Scientist: The target is a heavy-metal-associated domain protein from Burkholderiales: MNIIDLDVQGMTCGACVQRVTTALAPIDGVQDVAVDLRAGRVRVTAEANVAPSQLISALAARRYESEVVTNGAPSGQATDSPPPPAAPEGGCCCS

The starting antibody Fv, numbered sequentially along each chain, is: VH: EVQLVESGGGLVQPGGSLRLSCAASGFTLSSYFIHWVRQAPGKGLEWVASISPNLGLTSYADSVKGRFTISADTSKNTAYLQMNSLRAEDTAVYYCARDAGPSEYISPKGAYFAYWGQGTLVTVSS VL: DIQMTQSPSSLSASVGDRVTITCRASQSIGSYLAWYQQKPGKAPKLLIYSASTLQSGVPSRFSGSRSGTDFTLTISSLQPEDFATYYCQQYIGTPPITFGQGTKVEIK

Here is the predicted structure of the unmutated complex.
């Protein structure tokens, strides 16, 4: 099993999470999709035959830009920048 | 040991309000998704609302959005469903339910309902 | 939204019969499907998760399977305590949650 960490732009609420999980979880060889909404990170547990580029393409098809996290440095999504609108239920872009 | 106990059901007029409680024991409520699921007499199960206090997330079915509010009081280990503008079609037994495992992250793994309360009946009738 | 179409809506069977209930998802949900049993006046009870994994304490006569977006609950030899209503539930999108309409298993 390989672990692929993705930095995913624009995940601001629970509806975004649903769209990400429904894009990635059904992919053959994907065993788990765990979303850290606060960090804008997605951890995919997958078999070796799942290429990171396949995951990036699946998210892009849903309008989520993403990239593989290779050194643990967070992307430019600062934890203290106006928080993803604090638990934004009514303002979620993904509804 | 894990228990969920609903209360607050009763008879209410259309347009009225009612607040349901889901008292949890045997686990720390704030660490889990808690769900309300309802069942109209003779009908199937319908998900209503979910909350994860630690993840700061709430979600609602379209049929109740804008009328119902899910909340939690972590000091009382209790979740609530505030139901406003009630309609006849809201008549149902309301269950609270919990996911199989705690939610450090949002994941479909374990997002099935291993634990259910006994339900509380809400009747909306003139 | 992901819709779960369950069939049949009811069936009549005798003790000892093999019973199958199906549930179809409107889109791919992987194996993120659970089955519940509900008796009158009681809360639902989890039988199966991950399409085919039995919950602890569930008799081995219950089994689940998946073929694409089609899911099957099988009771290999129906017992008197198995007369109940059965529901499937997708959990890939947590939430929203979607249940099938239910299948009532009655005594013939």

Colleague: All structures and outcomes here are computed predictions, not measurements.

Scientist: Imagine a version that differs only by light G93N, at a glycine that grazes target Q18, T21 and T22. How would its predicted affinity compare?

Colleague: It is predicted to be far lower, so the starting design remains our template, the best so far. No reliable bound arrangement emerges. Possibly this part of CDR-L3 has little room for a side chain or needs glycine's flexibility.

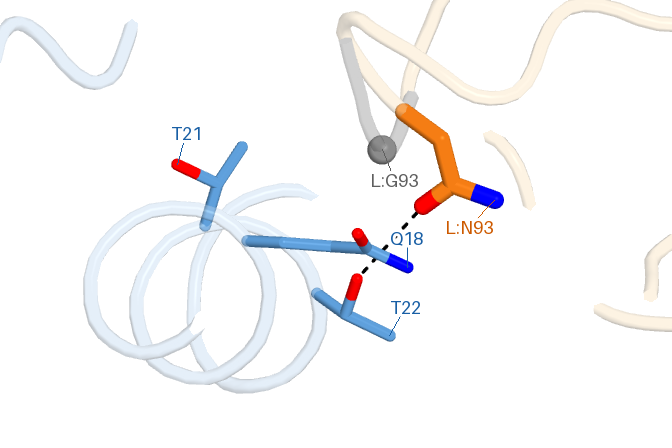
Light G93N, with the old residue gray, the new one orange, and target Q18, T21 and T22 blue. These views use one predicted model apiece and draw its polar contacts as dashes; the description keeps to bonds found in a majority of the models.

Scientist: Light I92 rests against target T22, A25 and P26, and its backbone hydrogen-bonds to T21. Is modelled binding worse or better with I92T?

Colleague: Much worse, and the model cannot place the antibody with confidence. Threonine's hydroxyl may be a poor partner for the nonpolar target A25 and P26.

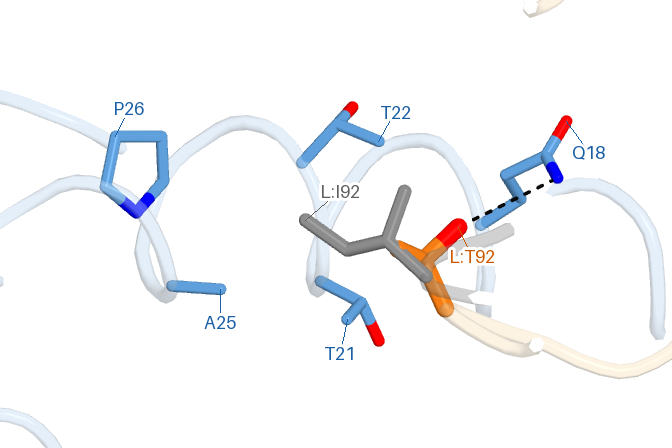
Light I92T beside target T21, T22, A25 and P26.

Scientist: Is heavy K109N with heavy Y112T expected to enhance or reduce affinity? The lysine lies against target D32, while the tyrosine has no consistent target contact.

Colleague: It is expected to reduce it. Heavy N109 hydrogen-bonds to target D32, heavy T112 stays unengaged, and light P96 loses target Q18. Removing a positive charge beside an aspartate may be the cost, though either swap could be responsible.

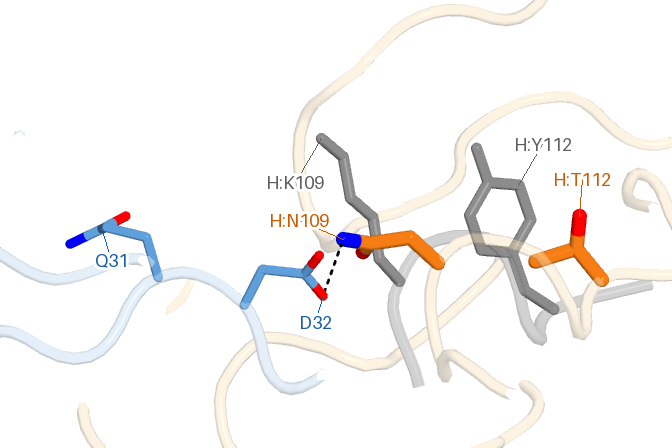
Heavy K109N and Y112T with target Q31 and D32.

Scientist: Suppose we make light Y32W and P95L. The tyrosine touches target A25, and the proline skims target Q18. How does predicted affinity compare?

Colleague: It is predicted to be higher, and both swaps enter the template. Light W32 contacts target A25 and Q31 and hydrogen-bonds to the A25 backbone. Light L95 takes over target Q18 from light P96, adding a hydrogen bond through its own backbone. Tryptophan offers a broader ring and leucine a backbone NH that proline lacks, so both plausibly help.

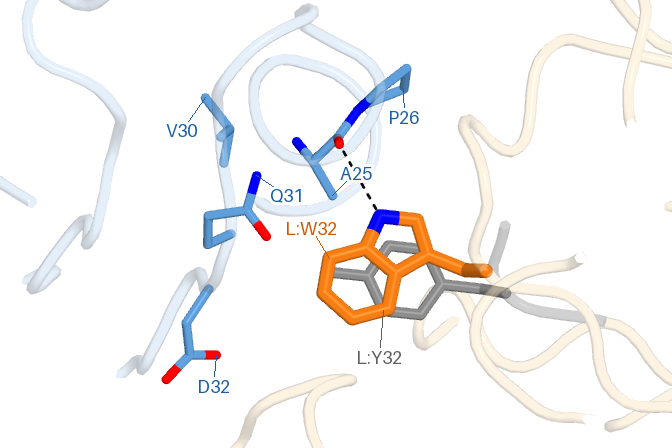
Light Y32W near target A25, P26 and Q31.

Scientist: Heavy P108, in CDR-H3, sits against target T21. Does P108V make predicted binding worse or better?

Colleague: Far worse, with no dependable complex to inspect. Proline may help hold the loop's shape in this template, but that is an inference.

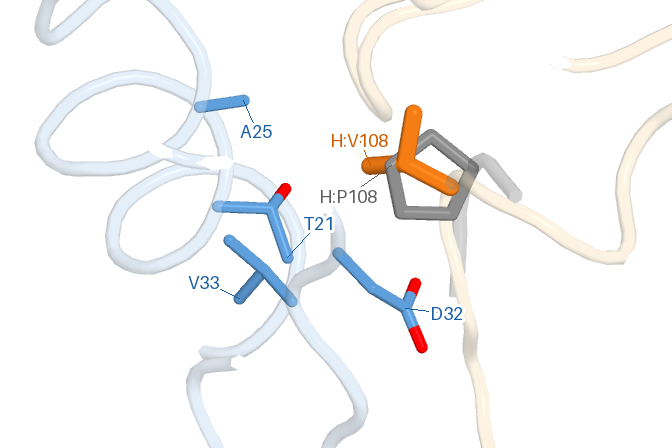
Heavy P108V with target T21, A25, D32 and V33.

Scientist: Should we expect light I92V plus T94V to enhance or reduce affinity? The isoleucine now meets target A25 and P26, and the threonine only brushes target Q18 and T22.

Colleague: Neither is expected, so the template stays. Light V92 keeps target P26 but loses A25, while light V94 settles against target T22. A loss and a gain may cancel.

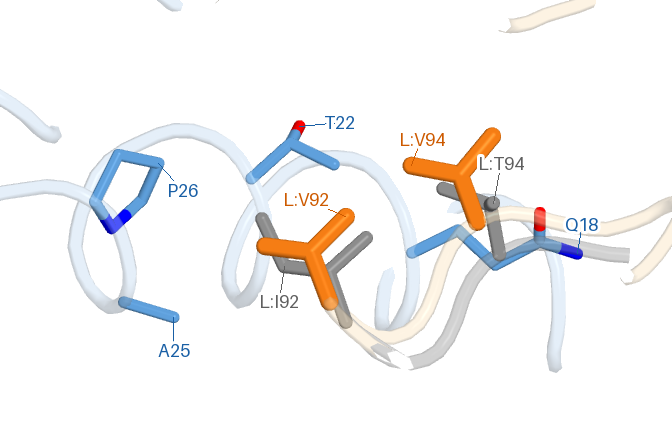
Light I92V and T94V with target Q18, T22, A25 and P26.

Scientist: Picture the template with heavy N54Y and light I92Y. The asparagine has no regular partner on the target, and the isoleucine touches target A25 and P26. Where would predicted affinity fall?

Colleague: Far below the template's, and the modelled placement is uncertain. Tyrosine may be too bulky at light 92 against the target helix, but this round cannot separate the swaps.

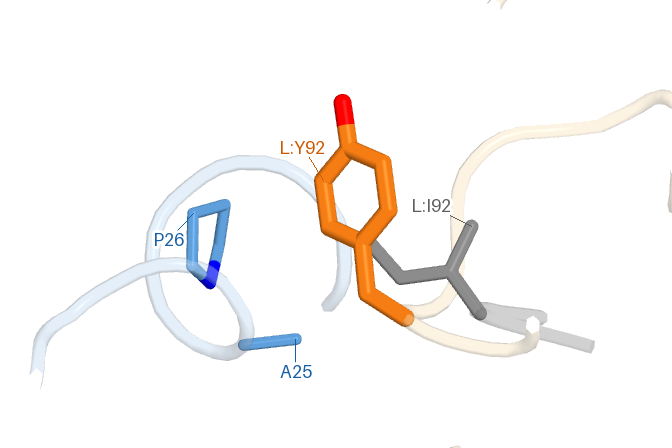
Light I92Y beside target A25 and P26.

Scientist: Is computed binding worse or better with heavy K109S and light W32Y? The lysine contacts target D32, while the tryptophan touches target A25 and Q31 and bonds to the A25 backbone.

Colleague: Much worse, without a trustworthy structure. Losing the charge, the tryptophan's contacts, or both could explain it.

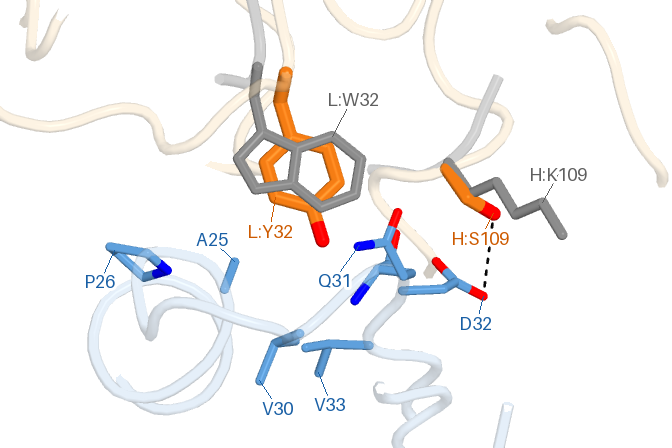
Light W32Y and heavy K109S with target A25, Q31 and D32.

Scientist: Heavy Y105 lies along the target strand at A34, V35 and D36. Is Y105M expected to enhance or reduce affinity?

Colleague: It is expected to reduce it sharply. Methionine touches the same residues, so the contacts do not explain the drop. Perhaps a rigid ring covers the strand better than a flexible chain.

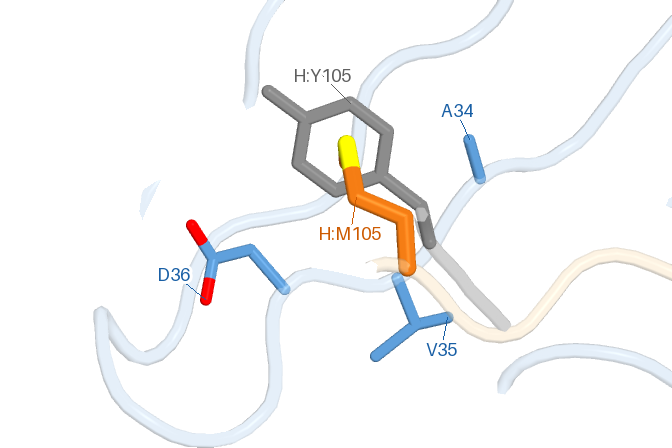
Heavy Y105M beside target A34, V35 and D36.

Scientist: Take heavy G56D together with heavy K109S. The glycine makes no lasting target contact, and the lysine leans on target D32. How would modelled affinity compare?

Colleague: It comes out far lower in the prediction. Heavy D56 finds no partner, while heavy S109 hydrogen-bonds to target D32. Both swaps make the antibody more negative, which may be unfavorable near the target's aspartates.

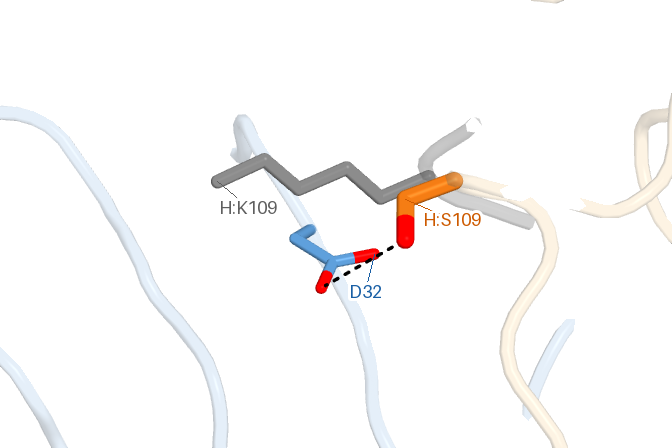
Heavy K109S beside target D32.

Scientist: Is predicted binding worse or better with heavy P108V and light P96S? The heavy proline touches target T21, and the light one now lacks a stable contact.

Colleague: Better, and both join the template. Heavy V108 reaches target T21, A25, D32 and V33, with a backbone-to-backbone hydrogen bond to V33. The heavy K109 backbone also bonds to target D32. Light S96 just grazes target Q18, while light L95 leaves Q18 for target G14.

Valine has a backbone NH to offer the strand, yet this swap alone fares badly on the same template. Light P96S therefore changes its effect, perhaps by letting the loops resettle. What the serine would do alone is unknown.

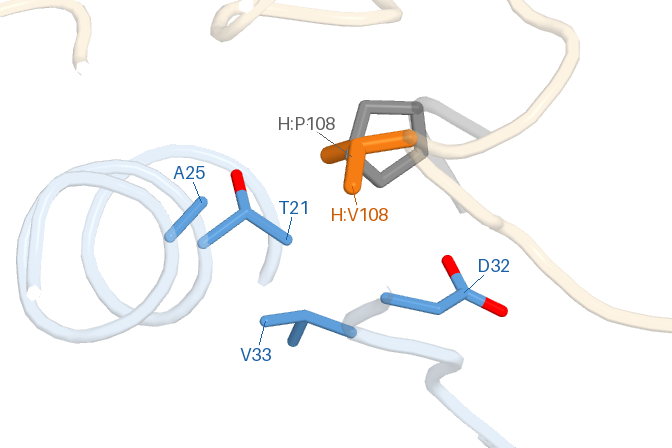
Heavy P108V among target T21, A25, D32 and V33.

Scientist: Would heavy Y105F with light G30P be expected to raise or lower affinity? The tyrosine covers target A34, V35 and D36, and the glycine lightly touches target P26.

Colleague: It is expected to lower it greatly, and no convincing complex forms. The tyrosine hydroxyl may matter, or proline may distort CDR-L1. The pair leaves that open.

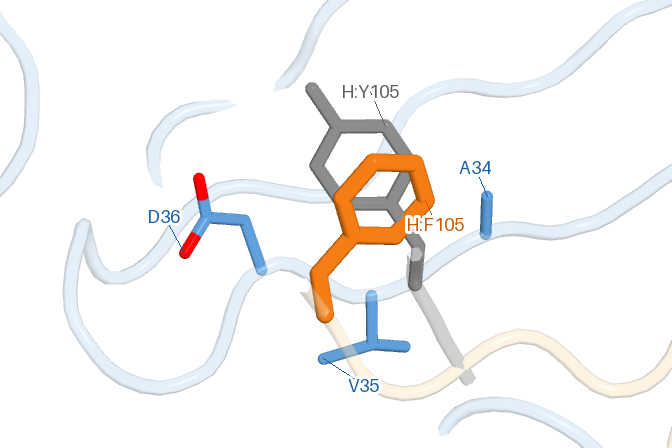
Heavy Y105F with target A34, V35 and D36.

Scientist: Imagine changing only light I92V, where the isoleucine currently contacts target T22, A25 and P26. How does predicted affinity compare?

Colleague: It is predicted to be higher, making this the template. Light V92 rests on target P26 and bonds through its backbone to target T21, which light T94 now also touches. Heavy S107 loses its packing with target A34, as does heavy V108 with target D32 and V33. A smaller, still nonpolar side chain may let CDR-L3 sit closer to the helix. The earlier neutral round differs in both its template and its accompanying swap.

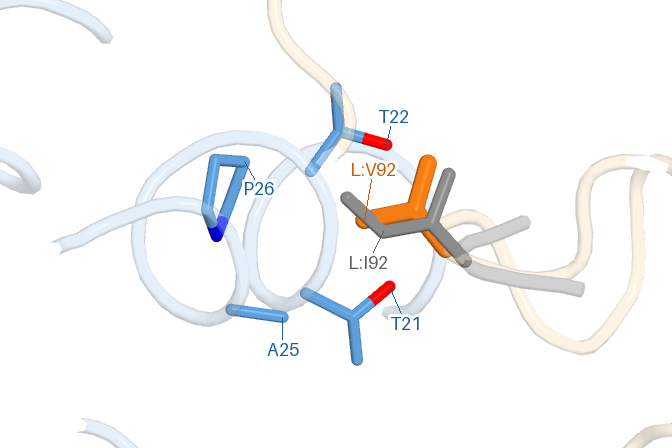
Light I92V near target T21, T22, A25 and P26.

Scientist: Is modelled binding worse or better with heavy L57I and light G93D? The leucine skims target L37, and the glycine brushes target Q18, T21 and T22.

Colleague: Far worse. Heavy I57 has no consistent contact, while light D93 touches target Q18 and T22 and hydrogen-bonds to Q18. CDR-H3 regains some strand packing, but heavy V108 loses a backbone bond to target D32, and light T94 and S96 lose target T21 and Q18. The aspartate may displace its neighbors, though the heavy swap could contribute.

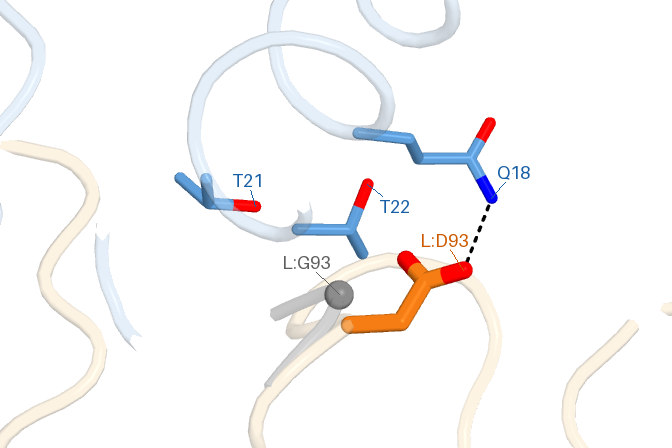
Light G93D beside target Q18, T21 and T22.

Scientist: Is heavy K109S plus light G93D expected to enhance or reduce affinity? The lysine touches target D32 and bonds to it through its backbone, and the glycine grazes target Q18, T21 and T22.

Colleague: A large reduction is expected. Heavy S109 adds a hydrogen bond to target D32, light D93 bonds to target Q18, and light R66 gains a salt bridge with target D28. However, light V92 loses its bond to target T21, and light T94 and S96 again lose their contacts. The new bonds apparently cannot offset a disturbed CDR-L3, a more negative antibody, or both.

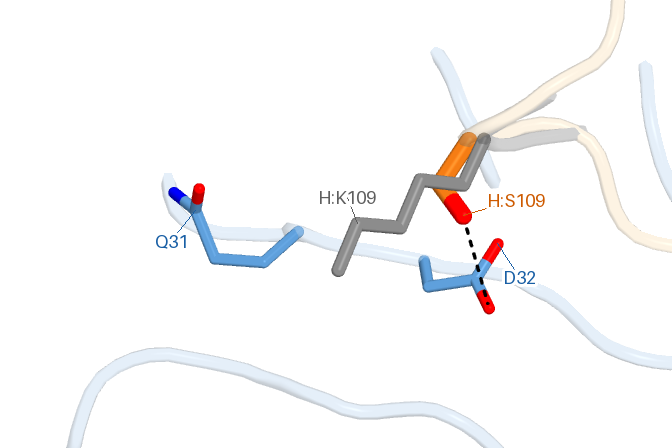
Heavy K109S with target Q31 and D32.

Scientist: Which design is best overall?

Colleague: The one carrying heavy P108V and light Y32W, I92V, P95L and P96S. It has a confidently modelled interface and is predicted to bind far better than the start: VH: EVQLVESGGGLVQPGGSLRLSCAASGFTLSSYFIHWVRQAPGKGLEWVASISPNLGLTSYADSVKGRFTISADTSKNTAYLQMNSLRAEDTAVYYCARDAGPSEYISVKGAYFAYWGQGTLVTVSS VL: DIQMTQSPSSLSASVGDRVTITCRASQSIGSWLAWYQQKPGKAPKLLIYSASTLQSGVPSRFSGSRSGTDFTLTISSLQPEDFATYYCQQYVGTLSITFGQGTKVEIK

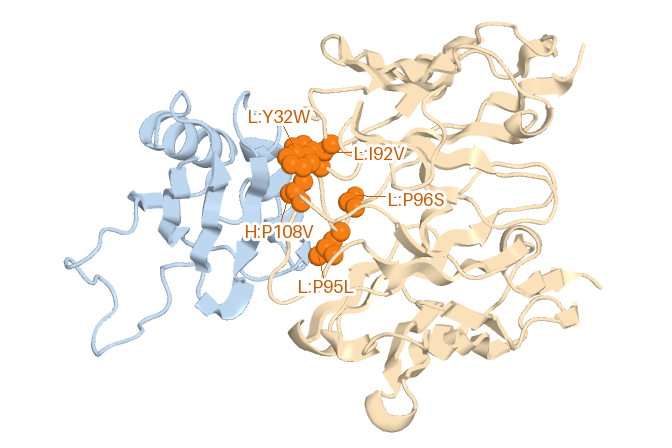
The final complex, with the target pale blue, the antibody pale orange, and side chains that differ from the start as orange spheres.

Scientist: What does this target want from a binder?

Colleague: The predictions favor CDR-H3 running along the target strand, with heavy I106 and V108 bonding backbone to backbone with target V35 and V33. That valine is favored only alongside light S96. They also favor tyrosine at heavy 105 and, beside target D32, a hydrogen-bonding serine at heavy 107 and probably lysine at heavy 109, although that lysine is never swapped alone.

Along the target helix, they favor a small nonpolar residue at light 92 and glycine at light 93, plus tryptophan at light 32 and leucine at light 95, which are gained as a pair. They argue against threonine at light 92, asparagine at light 93 and methionine at heavy 105. Less certainly, they also disfavor bulk at light 92 and a more negative antibody, even when the swaps bring extra hydrogen bonds.